Nanobody design against the β subunit of DNA polymerase III

The target is DNA polymerase III subunit beta from Pseudomonadota, possibly a single domain of it.

Target sequence: MIFGLSDAVVASLRQVFAEFPAIDRVLIFGSRAKGHFKDGSDIDLAVLAPGLSDADFTVLWSRLDDLPLVFKLDVLHWDRLGNERLKAKVLGEGRVLFESRQSTE

Starting nanobody, numbered sequentially along the chain: QVQLQESGGGLVQAGGSLRLSCAVSGITISDYDMYWYRQAPGKQRELVAIIEDDGSLDYADSAKGRFTISRDNTKNTVYLQMDNLKPEDTAVYYCNAIVRGLEYWGQGTQVTVSS

This is the structural model for those sequences.
């Protein structure tokens, strides 16, 4: 449906993110965000959550890794990155996959 | 727990060479992208080189042709071979990885290139 992902896959991802109130947004980036993906392309995600601790992010990561997806997930804690090249890539090509209710309609 | 420890820095004259090492524990380095960064006094930290999990290499323009990133998977160690060093290469060099979405840095190793 969106970004080459089924509604079921998108719903599964969003359900996990919704369990974490500290998440402001999750951006999808890379080939799927740019529309240059193939069926087996990775799902590249960046979690924008200034208040999410590293420990809670590890719980989030584990919840996502446990999902029964055939796709390889690559999930980043964007606010903990010092890698400026990667941060710029995410901001330049990222598209919103999830937003907290307080940030959107 | 993931730990990265750089070594091999020192004082060298311009035109000289150094090899930096980044000993890694807590992960298998061939499963991750590994990075070298540097930070000169008064400047922002900048990328130097990348070795991707599949072995693909990438370099900053300032490093191309002079620096070589490599790894030894049996020693779980990443290297940066620096040749034809210039005074502007003077910096603290850092090893870096992103593991399960979190970024890890070593403490850094000082490289000083005298004219």
């Amino acid at each position: 449906m969106i970004f080459g992902l089924s509604d079921a896959v998108v719903a599964s991802l969003r359900q996990v993110f919704a369990e974490f109130p500290a998440i402001d947004r999750v951006l999808i980036f890379g080939s799927r965000a740019k529309g240059h993906f193939k069926d087996g392309s990775d799902i590249d995600l960046a979690v924008l959550a200034p208040g999410l601790s590293d420990a809670d992010f590890t719980v989030l990561w584990s919840r996502l890794d446990d999902l029964p997806l055939v796709f390889k997930l690559d999930v980043l804690h964007w606010d903990r990155l010092g890698n400026e090249r990667l941060k710029a890539k995410v901001l330049g090509e990222g598209r919103v996959l999830f937003e907290s209710r307080q940030s959107t309609e | 727990q993931v730990q990265l420890q750089e070594s091999g820095g020192g004082l060298v004259q311009a035109g000289g060479s150094l090899r930096l090492s980044c000993a890694v524990s807590g992960i298998t380095i061939s499963d991750y992208d590994m990075y070298w960064y540097r930070q000169a006094p008064g400047k922002q930290r900048e990328l130097v080189a990348i070795i991707e999990d599949d072995g693909s290499l990438d370099y900053a323009d300032s490093a191309k042709g002079r620096f070589t990133i490599s790894r030894d998977n049996t020693k779980n160690t990443v290297y940066l071979q620096m040749d034809n060093l210039k005074p502007e290469d003077t910096a603290v060099y850092y090893c870096n990885a992103i593991v399960r979405g979190l970024e890890y840095w070593g403490q850094g190793t000082q490289v000083t290139v005298s004219s």

All structures and effects on binding described here were computed by a structure prediction model, not measured at the bench.

1. The first variant was I29V/G101A, which shortened a side chain in the nanobody's CDR1 and added a methyl group in CDR3. The starting design, serving as the incumbent, had no reliable placement on the target, so neither old residue had known partners. The pair was disfavored by the calculation. The variant could not be placed reliably either, leaving no contacts to explain the result.

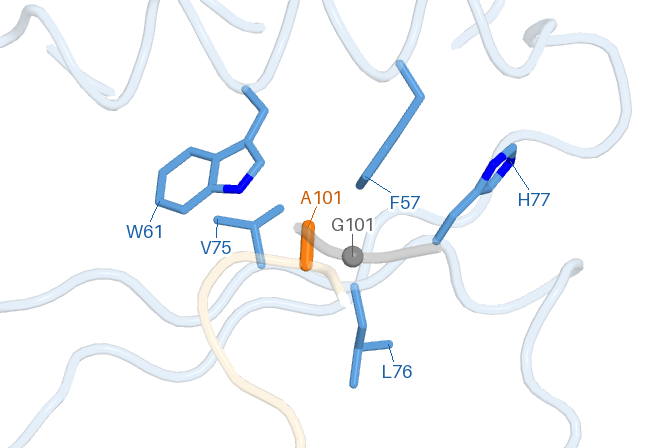
G101A near target F57, W61 and H77, with the old side chain gray, the new one orange and target residues blue. The close-ups each come from a single predicted structure, whose polar contacts are dashed; the description keeps to bonds found in a majority of the models.

2. L102V/E103N shortened one CDR3 side chain and removed the negative charge from its neighbor, neither having an established contact. This variant underperformed in silico. Its position on the target remained uncertain, so the loss could not be traced to either change.

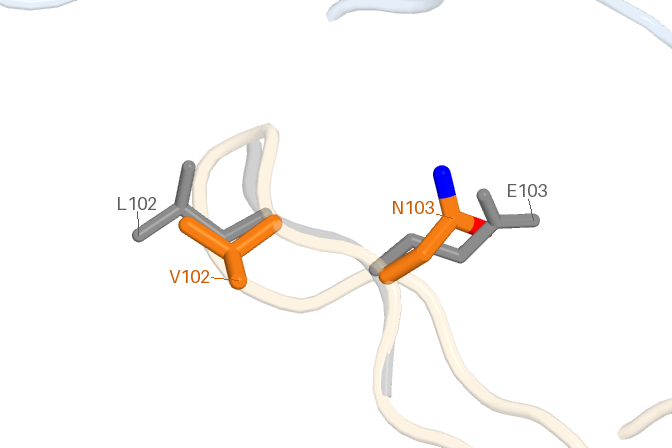
L102V/E103N, with the old binder laid onto the new pose and no target residue near enough to draw.

3. I98E/E103S put an acid in place of a hydrophobic CDR3 residue and replaced the existing glutamate with a small polar one. Again the old residues had no defined partners. The result was a predicted loss, with no dependable complex to show why.

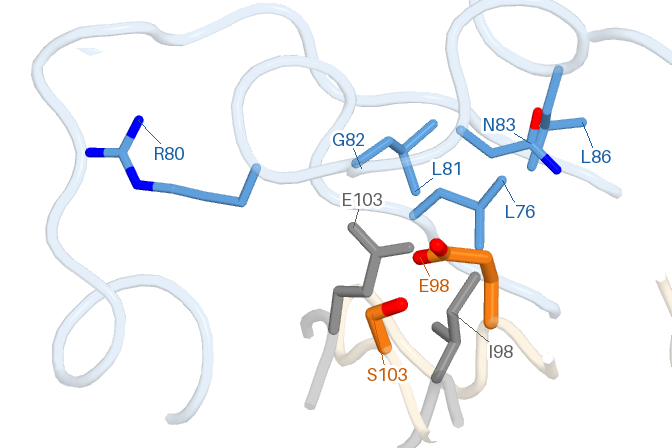
I98E/E103S beside target L76, L81, G82, N83 and L86.

4. D58T/R100H removed a negative charge from CDR2 and exchanged a long CDR3 cation for a compact ring, at positions whose contacts were still unknown. The variant was favored by the calculation and became the incumbent. A defined pose emerged, with binder H100 resting against W61 on a target helix, while T58 made no persistent contact. Ring-to-ring packing may have helped, but the two changes were not separated.

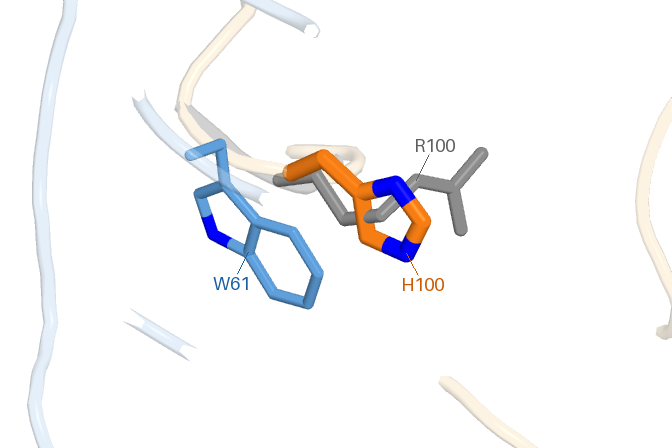
R100H beside target W61.

5. G101A/L102F enlarged two adjacent CDR3 residues. G101 had formed a main-chain hydrogen bond with target H77, and L102 had lain against target D54, F57 and H77. By the model, the variant was more likely to bind, and both changes were kept. A101 now contacted target F57 and W61, and F102 also met W61. Elsewhere, binder Y35 reached target N83, Y37 hydrogen-bonded to the backbone of target R85, and I50 leaned on R85. The loop seems to have reseated on the aromatic patch, allowing a broader interface, though neither change could claim sole credit.

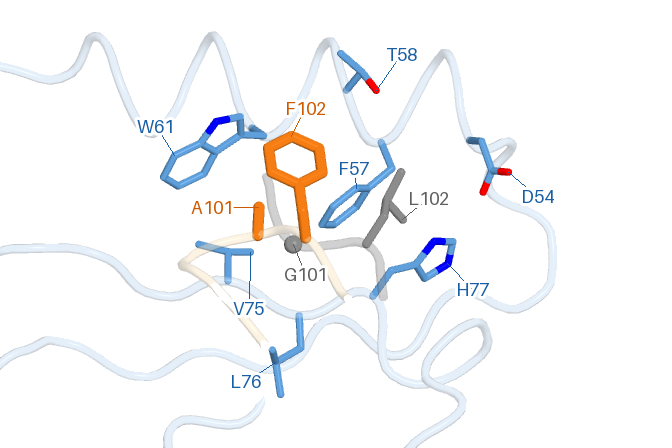
G101A/L102F among target D54, F57, W61 and H77.

6. H100G removed the side chain of a binder residue that had packed against target W61 and hydrogen-bonded to target D74. The change was predicted to be harmful. Glycine only grazed the target strand at D74, V75 and L76, and binder F102 lost its contact with W61 too. The side chain at 100 probably both gripped the target and steadied the surrounding loop.

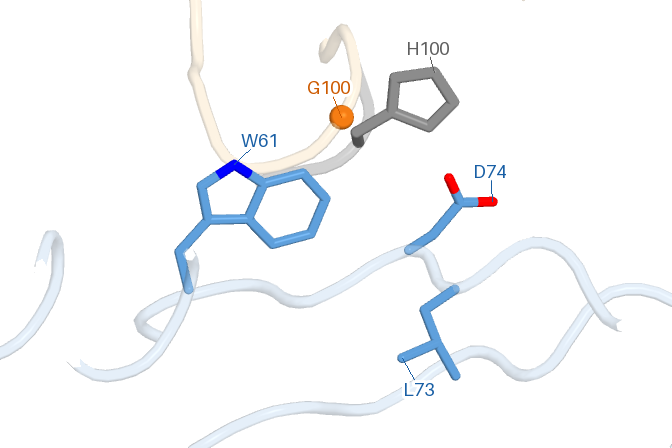
H100G near target W61, L73 and D74.

7. H100R/F102V restored the original arginine and replaced the phenyl ring with a small branched group. Both old residues had touched target W61, and H100 had also bonded to target D74. The calculation strongly disfavored the variant, which had no credible pose. With two W61 partners altered together, this result alone could not identify the cause.

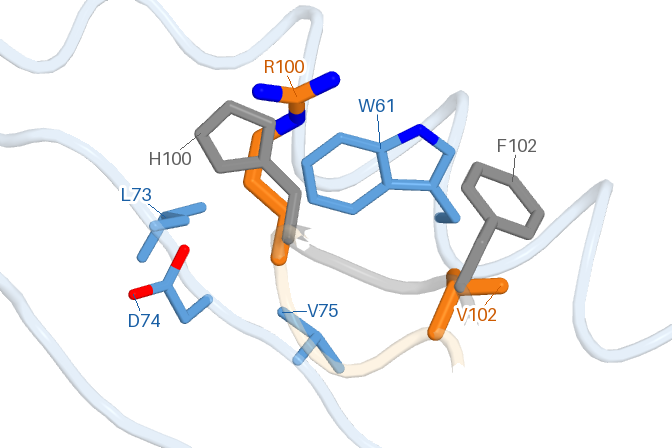
H100R/F102V laid onto the earlier pose, near target W61, D74 and V75.

8. Y35W/E103D enlarged a CDR1 ring and shortened a CDR3 acid by one carbon. Y35 had rested on target N83, while E103 had packed against the target loop at L81 and G82 and hydrogen-bonded to the backbone of G82 and N83. A large predicted loss followed, and the pose became uncertain. Aspartate may have been too short to reach those backbone groups, although the tryptophan's part was unresolved.

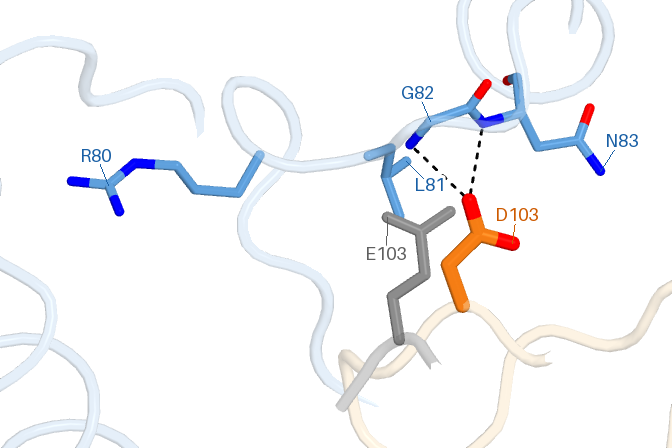
E103D beside target R80, L81, G82 and N83.

9. Y35T/H100Y removed the binder ring that had met target N83 and enlarged the one that had met target W61 and D74. The variant was much less likely to bind, by the model, and could not be confidently positioned. Threonine may have left N83 poorly covered, or tyrosine may have fitted badly between helix and strand.

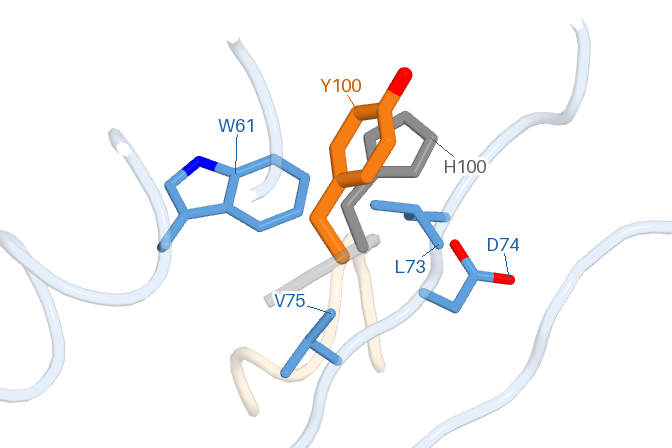
H100Y laid onto the earlier pose, near target W61, L73 and D74.

10. Y35L/N96G altered two binder residues that shared target N83: Y35 had packed against it, and N96, at the base of CDR3, had hydrogen-bonded to it. The pair underperformed badly in silico, with no settled pose. Glycine could not supply a side-chain hydrogen bond and leucine offered no flat face, so either might have weakened the hold on N83.

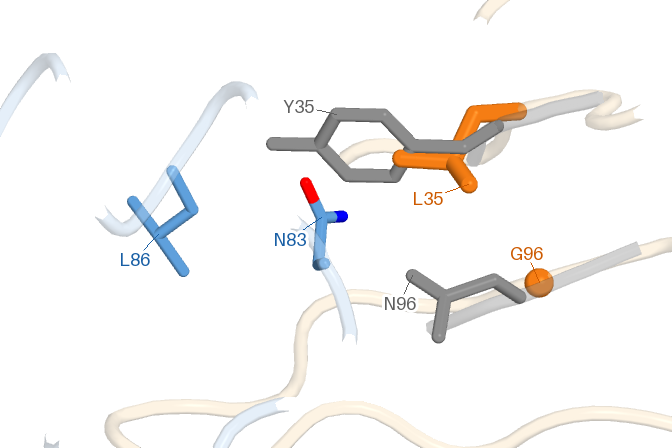
Y35L/N96G laid onto the earlier pose, beside target N83 and L86.

11. Y35L was then tried alone, replacing the ring against target N83 while retaining binder N96. It was predicted to be very harmful, and the complex was again undefined. Hydrophobicity alone evidently did not suffice here, perhaps because a broad ring lies better against an asparagine amide. Since Y35L could account for the previous loss by itself, the cost of N96G remained unknown.

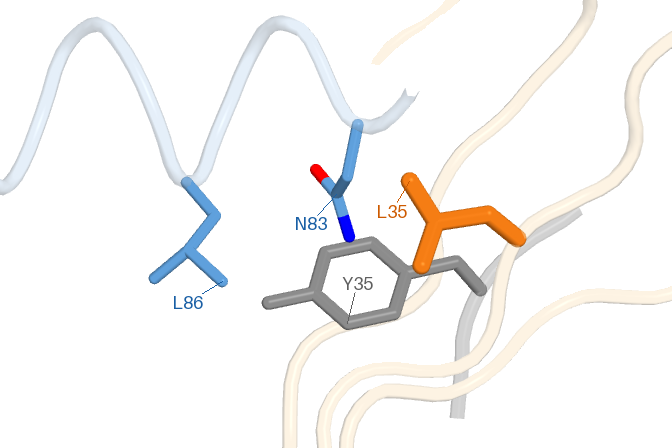
Y35L beside target N83 and L86.

12. F102V, also alone, shrank the binder side chain that had lain against target W61. This was a large predicted loss, and no trustworthy pose remained. Valine probably lacked the reach and surface to cover the tryptophan. The change was enough to explain the outcome of variant 7, which left the arginine's effect open.

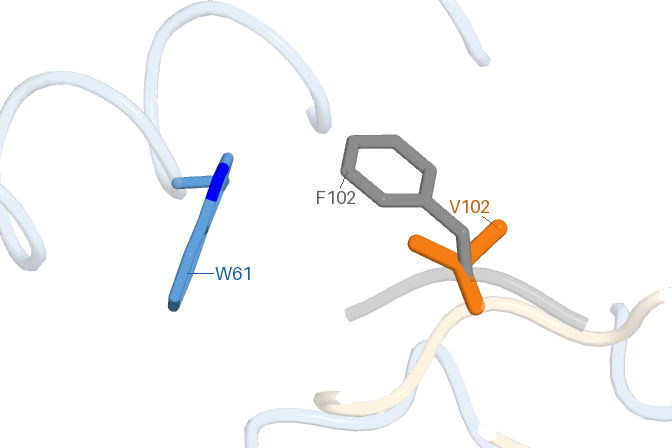
F102V laid onto the earlier pose, beside target W61.

13. H100R by itself replaced the histidine that had contacted target W61 and D74. It outperformed the incumbent in silico and took its place. R100 still packed against W61, but now formed salt bridges with target D65 and D74, a hydrogen bond to the backbone of L73, and a main-chain hydrogen bond with V75. Its long, positively charged side chain apparently suited an aromatic surface bordered by acids. The starting design had carried this same arginine, so its value seemed to depend on the other changes made since.

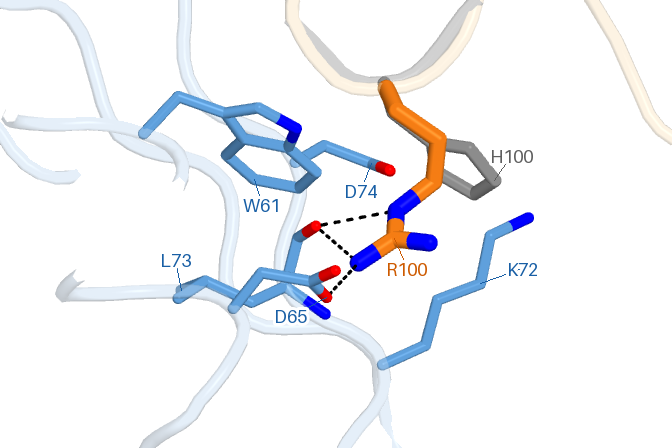
H100R among target W61, D65, L73 and D74.

14. R100P/F102N replaced two binder residues that had packed against target W61, including the arginine tied to target D65 and the L73–V75 strand. The variant was heavily disfavored by the calculation and had no reliable placement. Proline lacks both the charge and a backbone NH, while asparagine offers little nonpolar surface, so both changes were plausible causes.

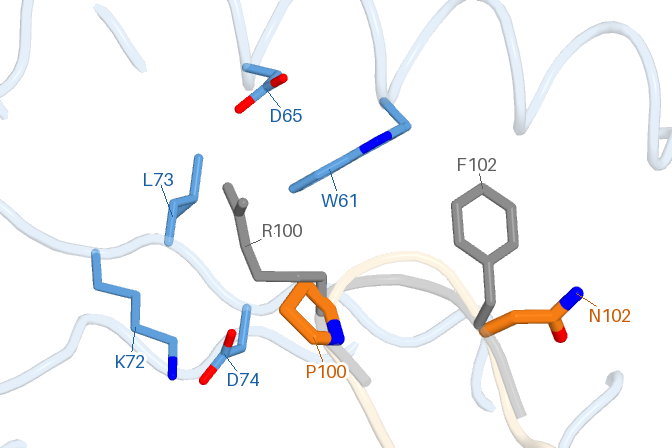
R100P/F102N laid onto the earlier pose, near target W61, D65 and D74.

15. L57P/I98A changed a CDR2 leucine with no lasting target contact and trimmed a CDR3 isoleucine that had packed against target N83 and L86. The result was a predicted gain, and both changes were carried forward. P57 still made no steady contact, and A98 only brushed target L76 and L86. However, binder D33 gained a salt bridge with target K89 and Y35 reached target R85, while R100 gave up its D74 salt bridge and its bond to L73. Less bulk at 98 may have let the nanobody settle toward the helix bearing R85 and K89, but an indirect effect of the proline could not be excluded.

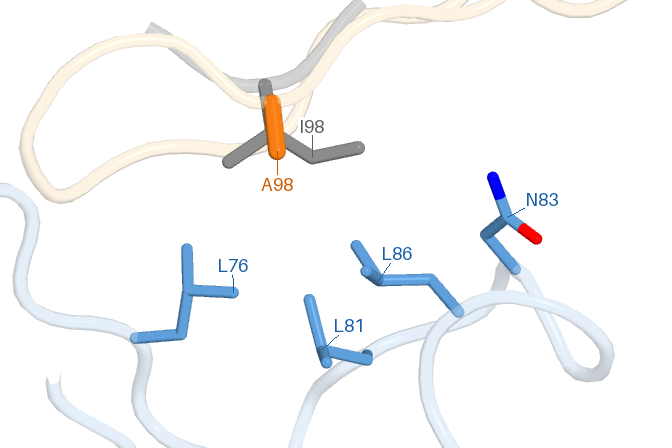
I98A near target L76, L81, N83 and L86.

16. A101G/E103N removed the binder methyl group that had touched target F57 and W61, and replaced the glutamate that had gripped the target's L81–N83 loop. By the model, binding became far less likely, and the pose was no longer dependable. Glycine may have loosened CDR3, while the shorter, neutral asparagine may have missed the backbone hydrogen bonds. Their shares could not be separated.

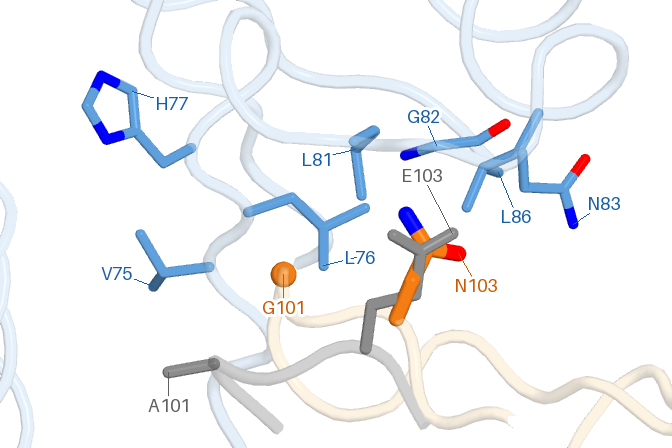
A101G/E103N laid onto the earlier pose, near target H77, L81, G82 and N83.

17. R100V/F102V placed valines at two binder positions that had contacted target W61. R100 had also paired with target D65 and made backbone hydrogen bonds involving D74 and V75. The variant fell far short of the incumbent in silico and lacked a convincing pose. This agreed with the earlier result for F102V alone, so it said little about valine at 100, although that residue could not form a salt bridge.

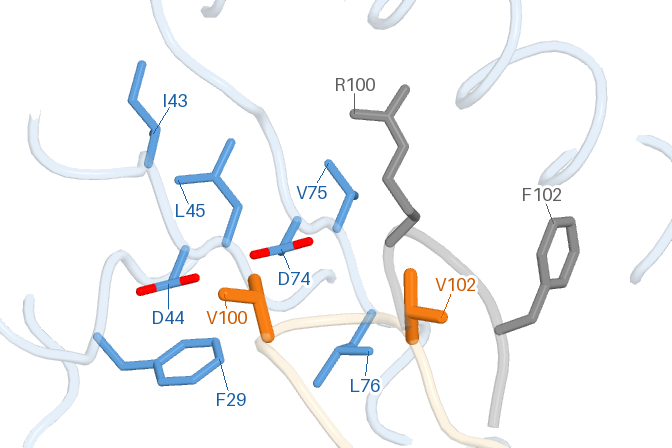
R100V/F102V laid onto the earlier pose, with target F29, D44, D74 and V75 among the residues drawn.

18. Y35W enlarged the CDR1 ring that by now lay against both target N83 and R85. The change was predicted to be harmless but no improvement, and the incumbent stayed. W35 kept both contacts and added target L86. Binder Y32 gained packing and a hydrogen bond with target K72, while Y37 lost its bond to the backbone of target E84, so gains and losses may have balanced. This tolerance cast suspicion on E103D in variant 8, although the background differed.

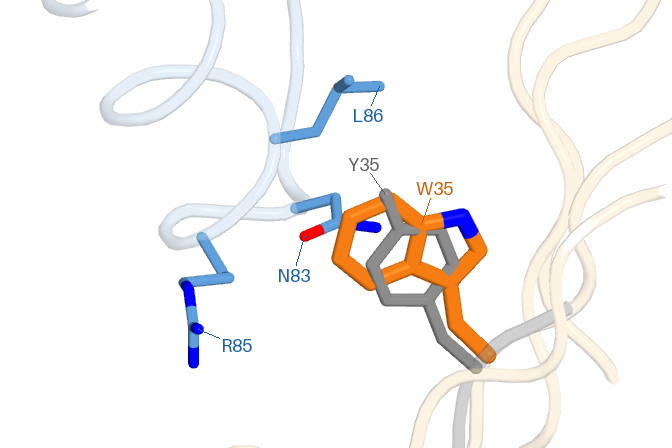
Y35W beside target N83, R85 and L86.

19. Y35H put a smaller, more polar ring in place of the tyrosine against target N83 and R85. The calculation disfavored it sharply, and no firm pose was found. Considered with leucine and tryptophan, this suggested that the position needed a ring that was broad as well as aromatic.

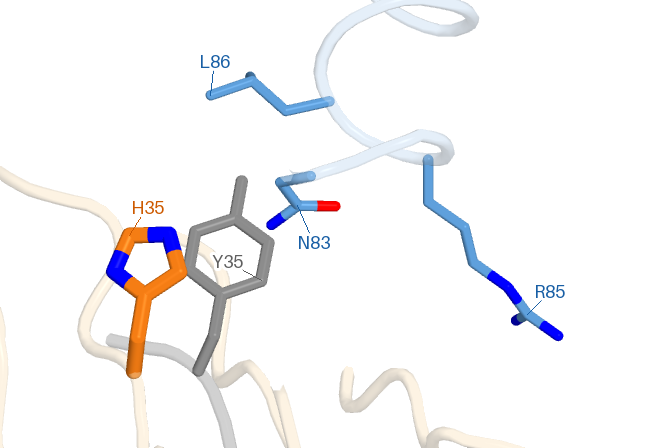
Y35H beside target N83, R85 and L86.

The best design overall was variant 15, which carried L57P/D58T/I98A/G101A/L102F, with position 100 back at its original arginine. It was predicted to be far better than the start and had a confidently modelled interface.

Final sequence: QVQLQESGGGLVQAGGSLRLSCAVSGITISDYDMYWYRQAPGKQRELVAIIEDDGSPTYADSAKGRFTISRDNTKNTVYLQMDNLKPEDTAVYYCNAAVRAFEYWGQGTQVTVSS

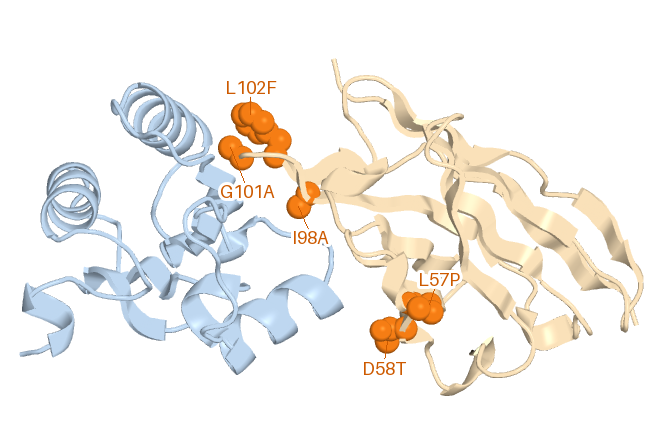
The whole final complex, with the target pale blue, the binder pale orange and side chains that differ from the start as orange spheres.

The predictions favor a binder that holds two areas of this target. The first is the aromatic patch at F57 and W61, with the neighboring acid D65 and the D74–V75 strand. It was best served by a long cation at binder position 100, a small nonpolar residue at 101 and a phenyl ring at 102. Single changes supported arginine over histidine over glycine at 100, and phenylalanine over valine at 102.

The second is the target's L81–N83 loop and the following helix. Here the predictions favor tyrosine or tryptophan at binder position 35, against N83 and R85. In the final model, binder E103 and framework R45 hydrogen-bonded to the loop backbone, N96 and framework Y37 bonded to N83, and W105 packed against G82 and N83. Binder L47 and I50 lay against R85, and D33 paired with K89. Alanine at 98 accompanied a predicted gain, though it was never tested alone.

The calculations argue most directly against leucine or histidine at binder position 35, glycine at 100 and valine at 102. They also counsel against replacing E103, since every variant that did so was disfavored, although each carried a second change.